The target is a colicin from Pseudomonadota, or possibly one domain of it. Its binding site combines an acidic helical face with a neighboring strand and loop, and the binder was a nanobody of 119 residues.

Target sequence: MIFVTGLPDWLVACFRIALLGEIYQNIRAIAVGYSEGSELLIRYYLDREPTDFDRESAEIVITNLEAAITEVRLSKVDVECIYTSDLQRDLPPLSGFIYARREIS

Starting nanobody: QVQLQESGGGLVQAGGSLRLSCAASGITSDRYRIAWYRQTPGKQRERIAIIDLRGSIEYVDSVKGRFTISRDDAKNTMYLQMNSLIPEDTAVYYCNLFVLYDSGSSYFWGRGTQVTVSS

Backbone model:
């Protein structure tokens, strides 16, 4: 999968709306990969092992996102939920982050 | 790969009924929820009916009492029964699948089927 570099402004605006009320304390960061084929990967970096709560929470975000998008029709949306203790600056950003919590360095 | 195929759309007179079907292939998990969306030209897709992961069913007000969503797990097929159709129901109808698996989840769309309600 080849992601574009950077996220289009319209997609960033849609994610801003989609994420209202959907950020919870275990989310370290959310990276988004966007491809020219209108495919989307949403990657949650978590501070603990994923559970069904995390996977189901992502459904709400995708539903909100689909309601906000008018520019393209997404052909595929995948979600990854990843536990990691890596430094936040080392987390792969894909096309770009849309959320990063404040972490003490 | 999961593939979704809608069928059962077409032209129908106001007051009539249609039953849409969505056959799913390639599903490797029984942990999924289903929804129907519709879209008119120039507008955003609207989710009109859902059976969530816990089996709870919800409808938007504009279709409540007229449309019924259901699923047949043995056939991996979901349905939308549409009764008392009105011209405002004219749209492309999409089935939508959200599947849970160990490392994450995936969201799939069908190709859509046209429903046209004439006055």
């Amino acid at each position: 999968m080849i992601f574009v570099t950077g996220l289009p402004d319209w997609l960033v605006a849609c994610f801003r709306i989609a994420l209202l009320g959907e950020i919870y304390q275990n989310i370290r960061a959310i990276a988004v990969g966007y491809s020219e084929g209108s495919e989307l990967l949403i990657r949650y970096y978590l501070d603990r092992e994923p559970t069904d709560f995390d996977r189901e929470s992502a459904e709400i975000v995708i539903t909100n996102l689909e309601a906000a998008i008018t520019e393209v029709r997404l052909s595929k949306v995948d979600v990854e939920c990843i536990y990691t203790s890596d430094l936040q600056r080392d987390l792969p950003p894909l096309s770009g982050f849309i959320y990063a919590r404040r972490e003490i360095s | 790969q999961v593939q979704l195929q809608e069928s059962g759309g077409g032209l129908v007179q106001a007051g009539g009924s249609l039953r849409l079907s969505c056959a799913a292939s390639g599903i490797t998990s029984d942990r999924y929820r289903i929804a129907w969306y519709r879209q008119t030209p120039g507008k955003q897709r609207e989710r009109i009916a859902i059976i969530d992961l816990r089996g709870s069913i919800e409808y938007v007000d504009s279709v409540k009492g007229r449309f019924t969503i259901s699923r047949d797990d043995a056939k991996n097929t979901m349905y939308l029964q549409m009764n008392s159709l009105i011209p405002e129901d004219t749209a492309v109808y999409y089935c939508n699948l959200f599947v849970l698996y160990d490392s994450g989840s995936s969201y799939f769309w069908g190709r859509g089927t046209q429903v046209t309600v004439s006055s």

Residues are numbered sequentially along each chain, without an antibody numbering scheme. All complexes here were modeled, and every binding outcome is a prediction rather than a measurement.

At the start, the nanobody's CDR3 loop lay along the target's strand, making backbone hydrogen bonds to Val77, Val79 and Cys81. Its Arg31, Arg33 and Arg54 formed salt bridges with the target's Asp52, Glu59 and Glu56, respectively, while framework residues met the target around Glu66 and Arg73. All substitutions below are in the nanobody.

## Trial 1: Leu53Phe + Tyr101Glu

Predicted binding was weaker with Leu53Phe + Tyr101Glu than for the starting design. Leu53 in CDR2 had rested against the target's Glu56, and the backbone of Tyr101 in CDR3 had hydrogen-bonded to the target's Arg55. The variant could not be placed reliably, so its contacts were unknown, and it was set aside.

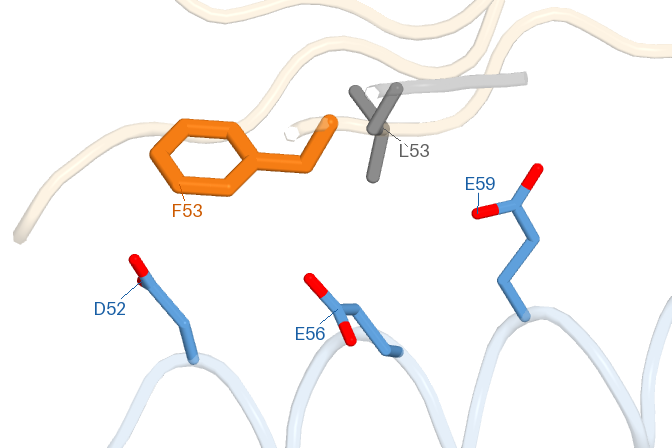
Leu53Phe near the target's Asp52, Glu56 and Glu59, with the old side chain gray, the new one orange and target residues blue. Throughout, dashed lines are the polar contacts of just the one model drawn; the discussion ignores those that don't recur across predictions.

## Trial 2: Leu100Met + Ser105Pro + Tyr107Met

Leu100Met + Ser105Pro + Tyr107Met, all in CDR3, made predicted binding much stronger. Pro105 kept serine's backbone bond to the target's Val79 and added packing against Arg55, Ala58, Glu59, Ile62 and Val79. Met107 retained tyrosine's contacts with the target's Ile62 and Val77 and also reached Glu66, while Met100 touched the same residues as leucine.

Closer nonpolar packing between helix and strand may have outweighed the contacts lost by the nanobody's Leu53, Arg54 and Tyr101. This became the best design so far.

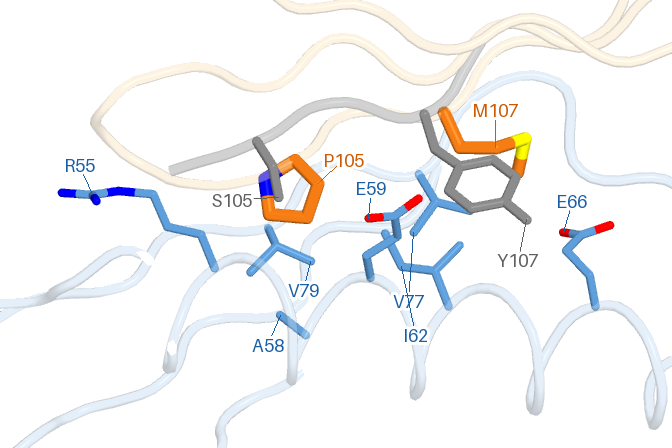
Tyr107Met and Ser105Pro beside the target's Ile62, Glu66, Val77 and Val79.

## Trial 3: Leu53Phe + Gly104Glu + Met107Trp

With Leu53Phe + Gly104Glu + Met107Trp, predicted binding was far weaker than for the best design so far. Leu53 and Gly104 had only grazed the target, whereas Met107 had nestled against its Ile62, Glu66 and Val77. No dependable pose emerged. Rigid tryptophan may have crowded that space, or CDR3 may have needed glycine's flexibility.

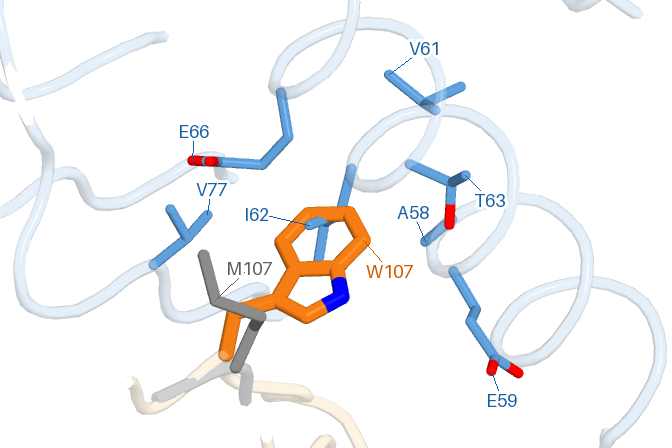
Met107Trp laid onto the earlier pose, near the target's Ile62, Glu66 and Val77.

## Trial 4: Tyr101Phe + Ser106Tyr

Tyr101Phe + Ser106Tyr weakened predicted binding sharply. Tyr101 had hardly touched the target, but Ser106 had hydrogen-bonded to Asp78 on its strand. The new complex was uncertain, though tyrosine would hold its hydroxyl much farther out than serine and might miss that partner.

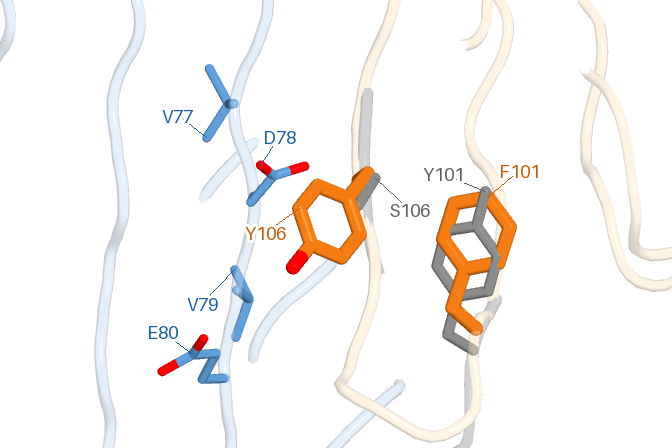
Ser106Tyr and Tyr101Phe laid onto the earlier pose, with the target's Val77 through Glu80.

## Trial 5: Arg54Asp + Pro105Ala

Predicted binding was about the same after Arg54Asp + Pro105Ala. Neither residue at position 54 held a steady contact. Ala105 lost proline's packing but kept the backbone bond to the target's Val79, and the framework's Arg45 gained a salt bridge to the target's Glu66. Gains and losses may have balanced, and the trial 2 design stayed in place.

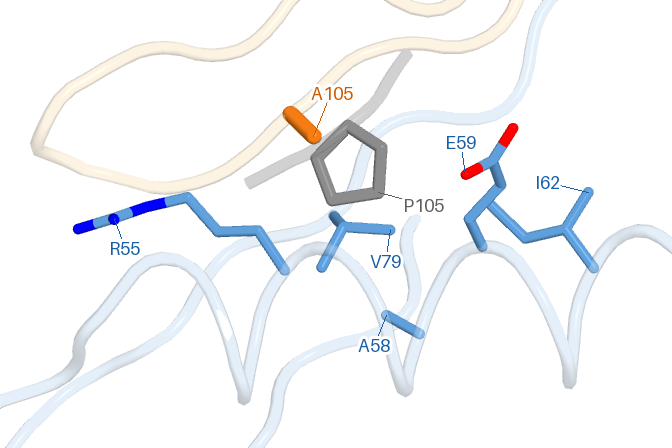
Pro105Ala among the target's Arg55, Ala58, Glu59, Ile62 and Val79.

## Trial 6: Arg31Asn + Met100Lys + Asp102Glu

Arg31Asn + Met100Lys + Asp102Glu gave much weaker predicted binding. Arg31 in CDR1 had paired with the target's Asp52, while Met100 and the backbone of Asp102 had both engaged the target's Arg55. With no reliable pose, plausible causes included losing the salt bridge and putting a positive lysine beside that arginine.

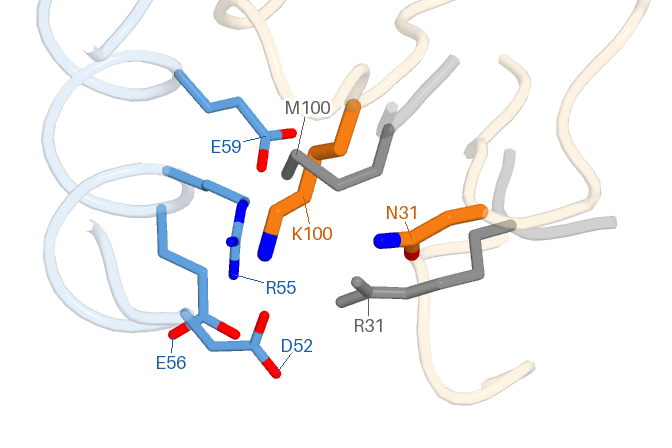
Met100Lys and Arg31Asn laid onto the earlier pose, near the target's Asp52, Arg55 and Glu56.

## Trial 7: Phe98Arg + Tyr101Asp

Predicted binding became far weaker with Phe98Arg + Tyr101Asp. Phe98 in CDR3 had lain against the target's Glu59 and Ile62, and Tyr101 had been peripheral. Although arginine might seem suited to a nearby glutamate, no trustworthy complex resulted, perhaps because this spot needed the ring's nonpolar surface.

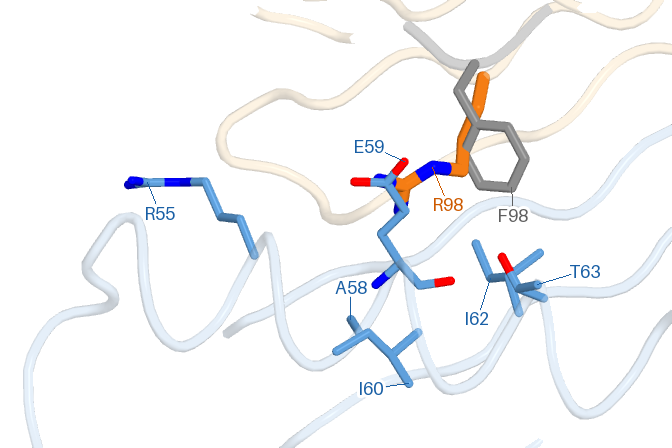
Phe98Arg laid onto the earlier pose, near the target's Glu59, Ile62 and Thr63.

## Trial 8: Arg33Gly + Phe98Tyr + Ser106Thr

For Arg33Gly + Phe98Tyr + Ser106Thr, the prediction was much weaker binding. Glycine removed the CDR1 side chain that had formed a salt bridge with the target's Glu59. The other substitutions added a hydroxyl near the target's Ile62 and a methyl near its Asp78. The pose was unresolved, and any of the three could have contributed.

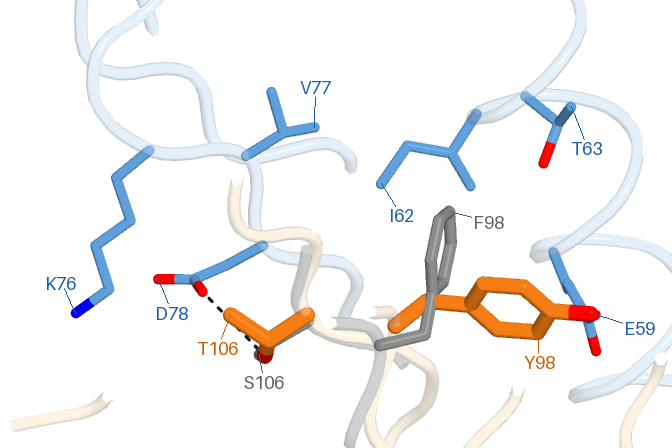
Ser106Thr and Phe98Tyr with the target's Glu59, Ile62 and Asp78.

## Trial 9: Arg31His + Pro105Leu

Arg31His + Pro105Leu led to weaker predicted binding. His31, shorter than arginine and usually uncharged, lost the salt bridge to the target's Asp52. Leu105 kept the backbone bond and touched the target's Ile62 and Val79, but no longer Arg55, Ala58 or Glu59. Since alanine had shed more packing in trial 5 without a net cost, the missing salt bridge seemed the likelier cause.

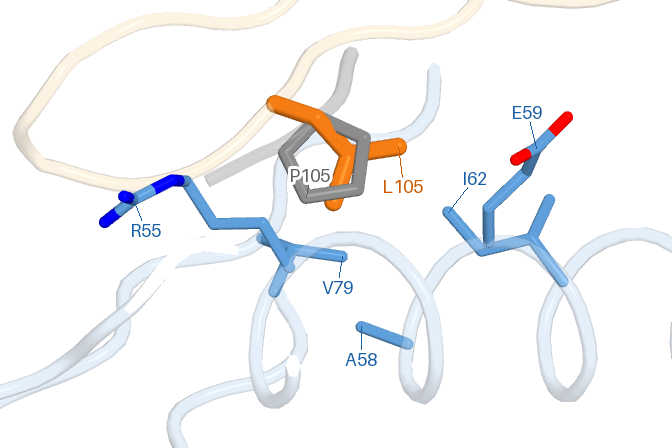
Pro105Leu among the target's Arg55, Ala58, Glu59, Ile62 and Val79.

## Trial 10: Pro105Leu + Ser106Asp

Binding was predicted to be far weaker with Pro105Leu + Ser106Asp. This variant had no convincing pose, although Leu105 had been accommodated in trial 9. That cast suspicion on Asp106, which replaced a hydrogen bond donor with a negative charge beside the target's negative Asp78.

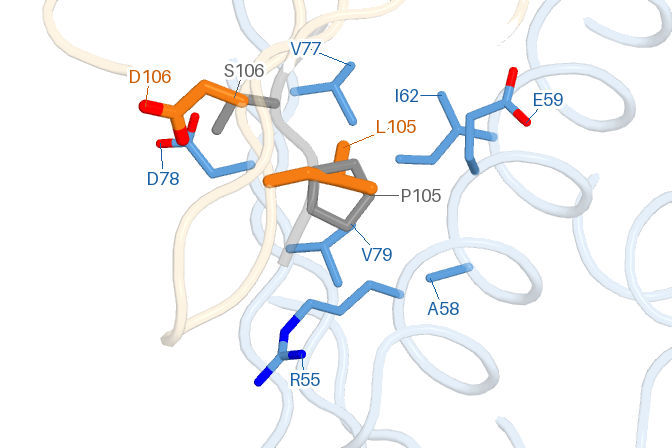
Pro105Leu and Ser106Asp near the target's Ile62, Asp78 and Val79.

## Trial 11: Asp102Glu + Ser106Ala

Asp102Glu + Ser106Ala left predicted binding much weaker. Alanine lacked the hydroxyl that had bonded to the target's Asp78, and glutamate lengthened a residue whose backbone had bonded to the target's Arg55. Without a clear pose, their effects could not be separated.

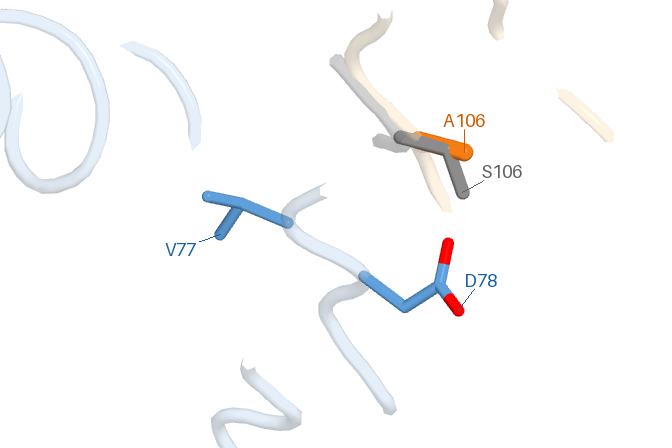
Ser106Ala laid onto the earlier pose, beside the target's Val77 and Asp78.

## Trial 12: Asp102Glu + Ser106Asn

Asp102Glu + Ser106Asn also produced far weaker predicted binding. Asparagine can donate a hydrogen bond, as serine had to the target's Asp78, yet the complex remained uncertain. Its size may have been unsuitable, or Glu102, shared with trials 6 and 11, may have disturbed the loop.

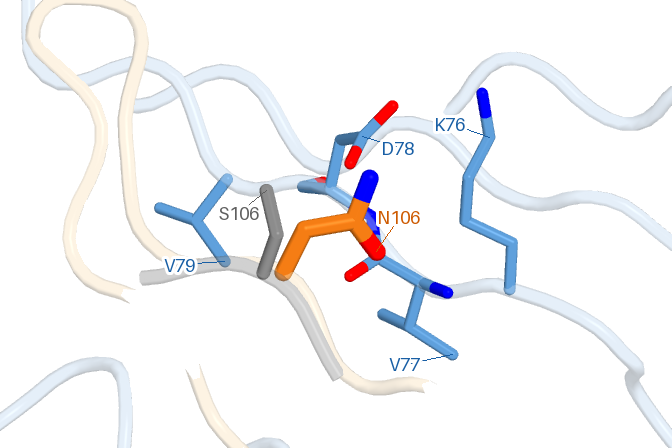
Ser106Asn laid onto the earlier pose, beside the target's Lys76 through Val79.

## Trial 13: Ser103Trp + Pro105Trp

Ser103Trp + Pro105Trp left predicted binding essentially unchanged. Both tryptophans preserved the backbone bonds to the target's strand. Trp103 added packing on the target's Glu80, and Trp105 reached its Val77 and hydrogen-bonded to the backbone of its Arg55. However, the nanobody's Phe98 and Met107 lost contact with the target's Ile62, so the bulk may simply have displaced existing packing. The pair was not kept.

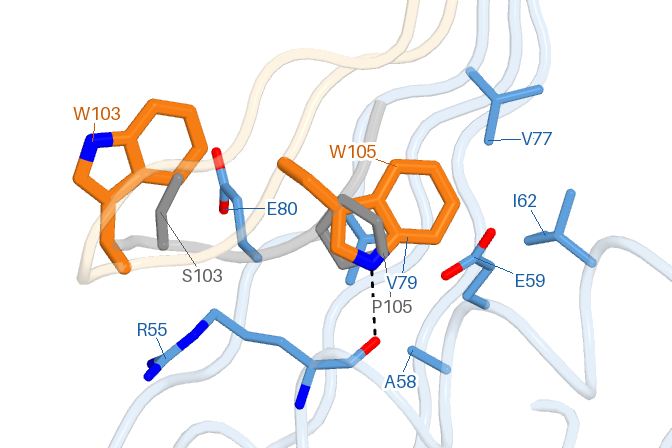
Pro105Trp and Ser103Trp near the target's Arg55, Ile62, Val79 and Glu80.

## Trial 14: Phe98Asp + Met100Gln + Asp102Thr

Much weaker binding was predicted for Phe98Asp + Met100Gln + Asp102Thr. All three original residues had contacted the target's helix, and the variant could not be positioned with confidence. Polar replacements for Phe98 and Met100 probably suited that packing poorly, and Asp98 risked repulsion from the target's Glu59.

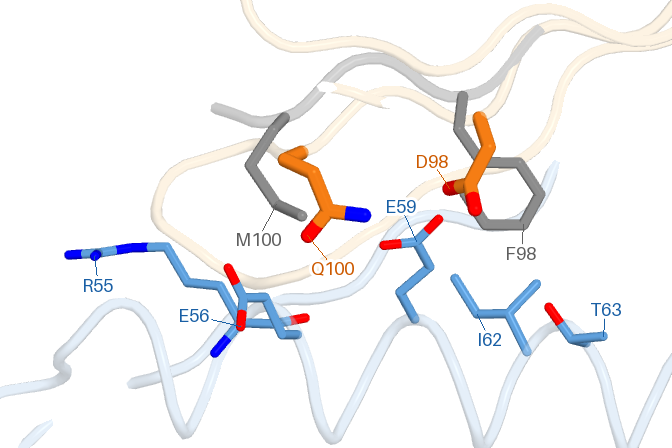
Met100Gln and Phe98Asp laid onto the earlier pose, near the target's Arg55, Glu56, Glu59 and Ile62.

## Trial 15: Leu53Phe + Tyr101Asp + Ser106Ile

Leu53Phe + Tyr101Asp + Ser106Ile made predicted binding far weaker. Leu53 and Tyr101 had made only glancing contacts, while isoleucine could not reproduce Ser106's hydrogen bond to the target's Asp78. No reliable pose was found, and the other two substitutions had also appeared in weaker variants, leaving the cause open.

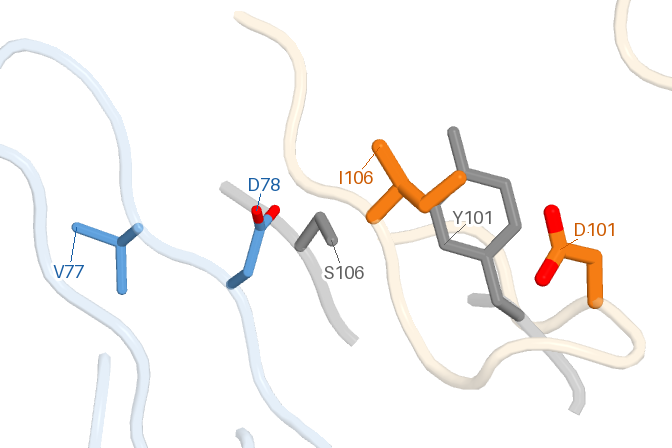
Ser106Ile and Tyr101Asp, with the target's Val77 and Asp78.

## Trial 16: Ser56Thr + Pro105Ala

With Ser56Thr + Pro105Ala, predicted binding was much stronger. Position 56 in CDR2 had no steady contact before or after, and Ala105 again gave up proline's packing while keeping the backbone bond. The nanobody's Arg45 gained packing and a salt bridge with the target's Glu66, and its Leu53 returned to the target's Glu56.

Trial 5 had paired the same alanine with Arg54Asp for no net gain, so the partner substitution appeared to matter, although direct contacts did not explain how. This became the best design so far.

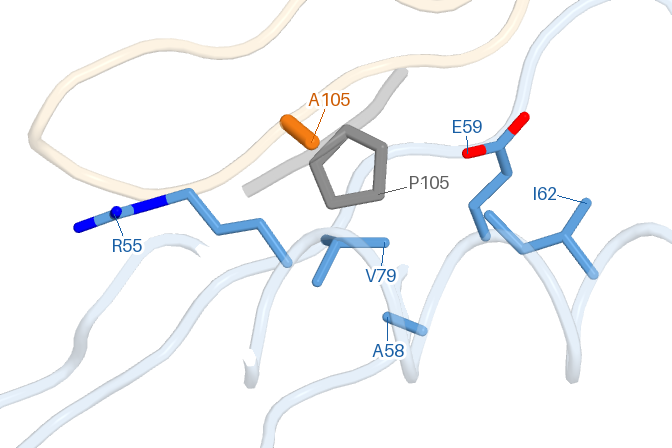
Pro105Ala beside the target's Arg55, Ala58, Glu59, Ile62 and Val79.

## Trial 17: Leu53Ile + Phe98Pro

Predicted binding was far weaker after Leu53Ile + Phe98Pro. Leu53 had leaned on the target's Glu56, and Phe98 on its Arg55 and Glu59. The new pose was uncertain, but proline removed the aromatic ring and may also have distorted the base of CDR3. The trial 16 design was retained.

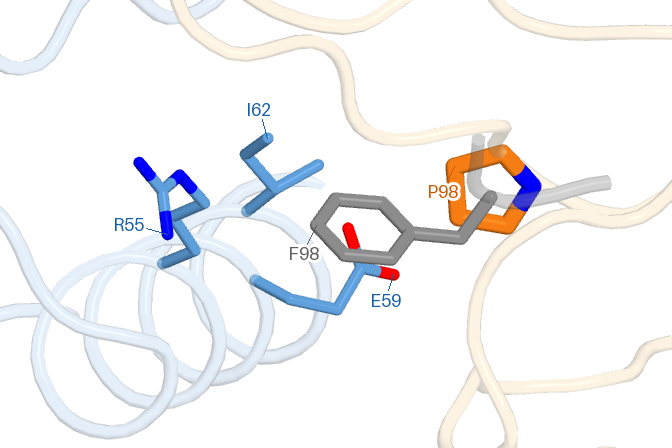
Phe98Pro near the target's Arg55, Glu59 and Ile62.

## Trial 18: Asp52Ser + Phe108Leu

Asp52Ser + Phe108Leu gave much stronger predicted binding. The nanobody's position 52 had no steady contact in either form, and Leu108 lay against the target's Lys76 as phenylalanine had. In the framework, Gln39 gained a hydrogen bond to the target's Arg73 and Arg45 one to the backbone of its Leu74, though Arg45 and Trp109 lost some packing. Removing a negative charge facing an acidic target may have helped, but neither substitution was tested alone. Both were kept.

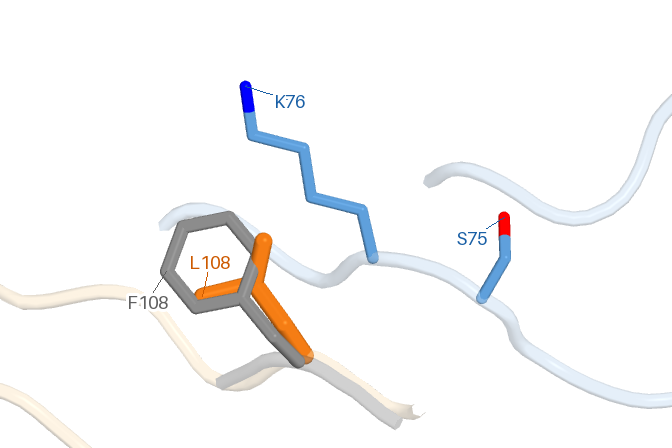
Phe108Leu beside the target's Ser75 and Lys76.

## The final design

The trial 18 design was the best overall, with a confidently modeled interface and much stronger predicted binding than the start. It carried Asp52Ser + Ser56Thr + Leu100Met + Ser105Ala + Tyr107Met + Phe108Leu.

Final nanobody: QVQLQESGGGLVQAGGSLRLSCAASGITSDRYRIAWYRQTPGKQRERIAIISLRGTIEYVDSVKGRFTISRDDAKNTMYLQMNSLIPEDTAVYYCNLFVMYDSGASMLWGRGTQVTVSS

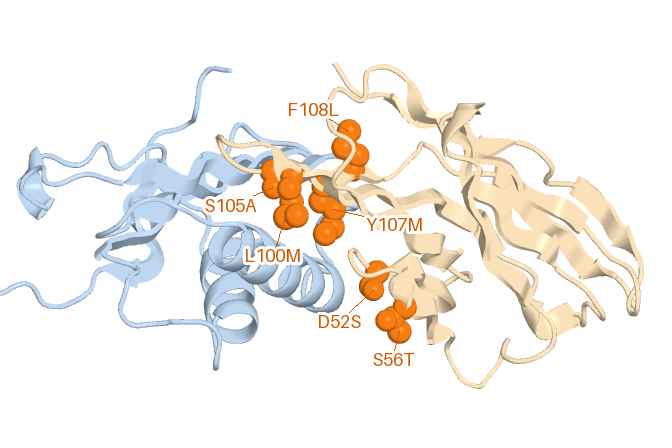
The whole final complex, with the target pale blue, the nanobody pale orange and side chains that differ from the start as orange spheres.

## What this target wants

The predictions favor a CDR3 that pairs with the target's strand, through backbone bonds from nanobody positions 103, 105 and 107. Position 105 accepted varied side chains, but extra bulk brought no net gain. Beside it, small, polar Ser106 suited the target's Asp78.

Along the acidic helix, the favored design placed arginines at nanobody positions 31, 33, 45 and 54, opposite the target's Asp52, Glu59, Glu66 and Glu56. Nonpolar Phe98, Met100 and Met107 supplied packing, while the framework's Gln39 and Tyr94 hydrogen-bonded to the target's Arg73.

The predictions argue against removing the CDR1 arginines or replacing Phe98, Asp102 or Ser106, and against polar residues at position 100. Every variant with such a change had weaker predicted binding, although each carried other substitutions too, so these cautions remain inferences.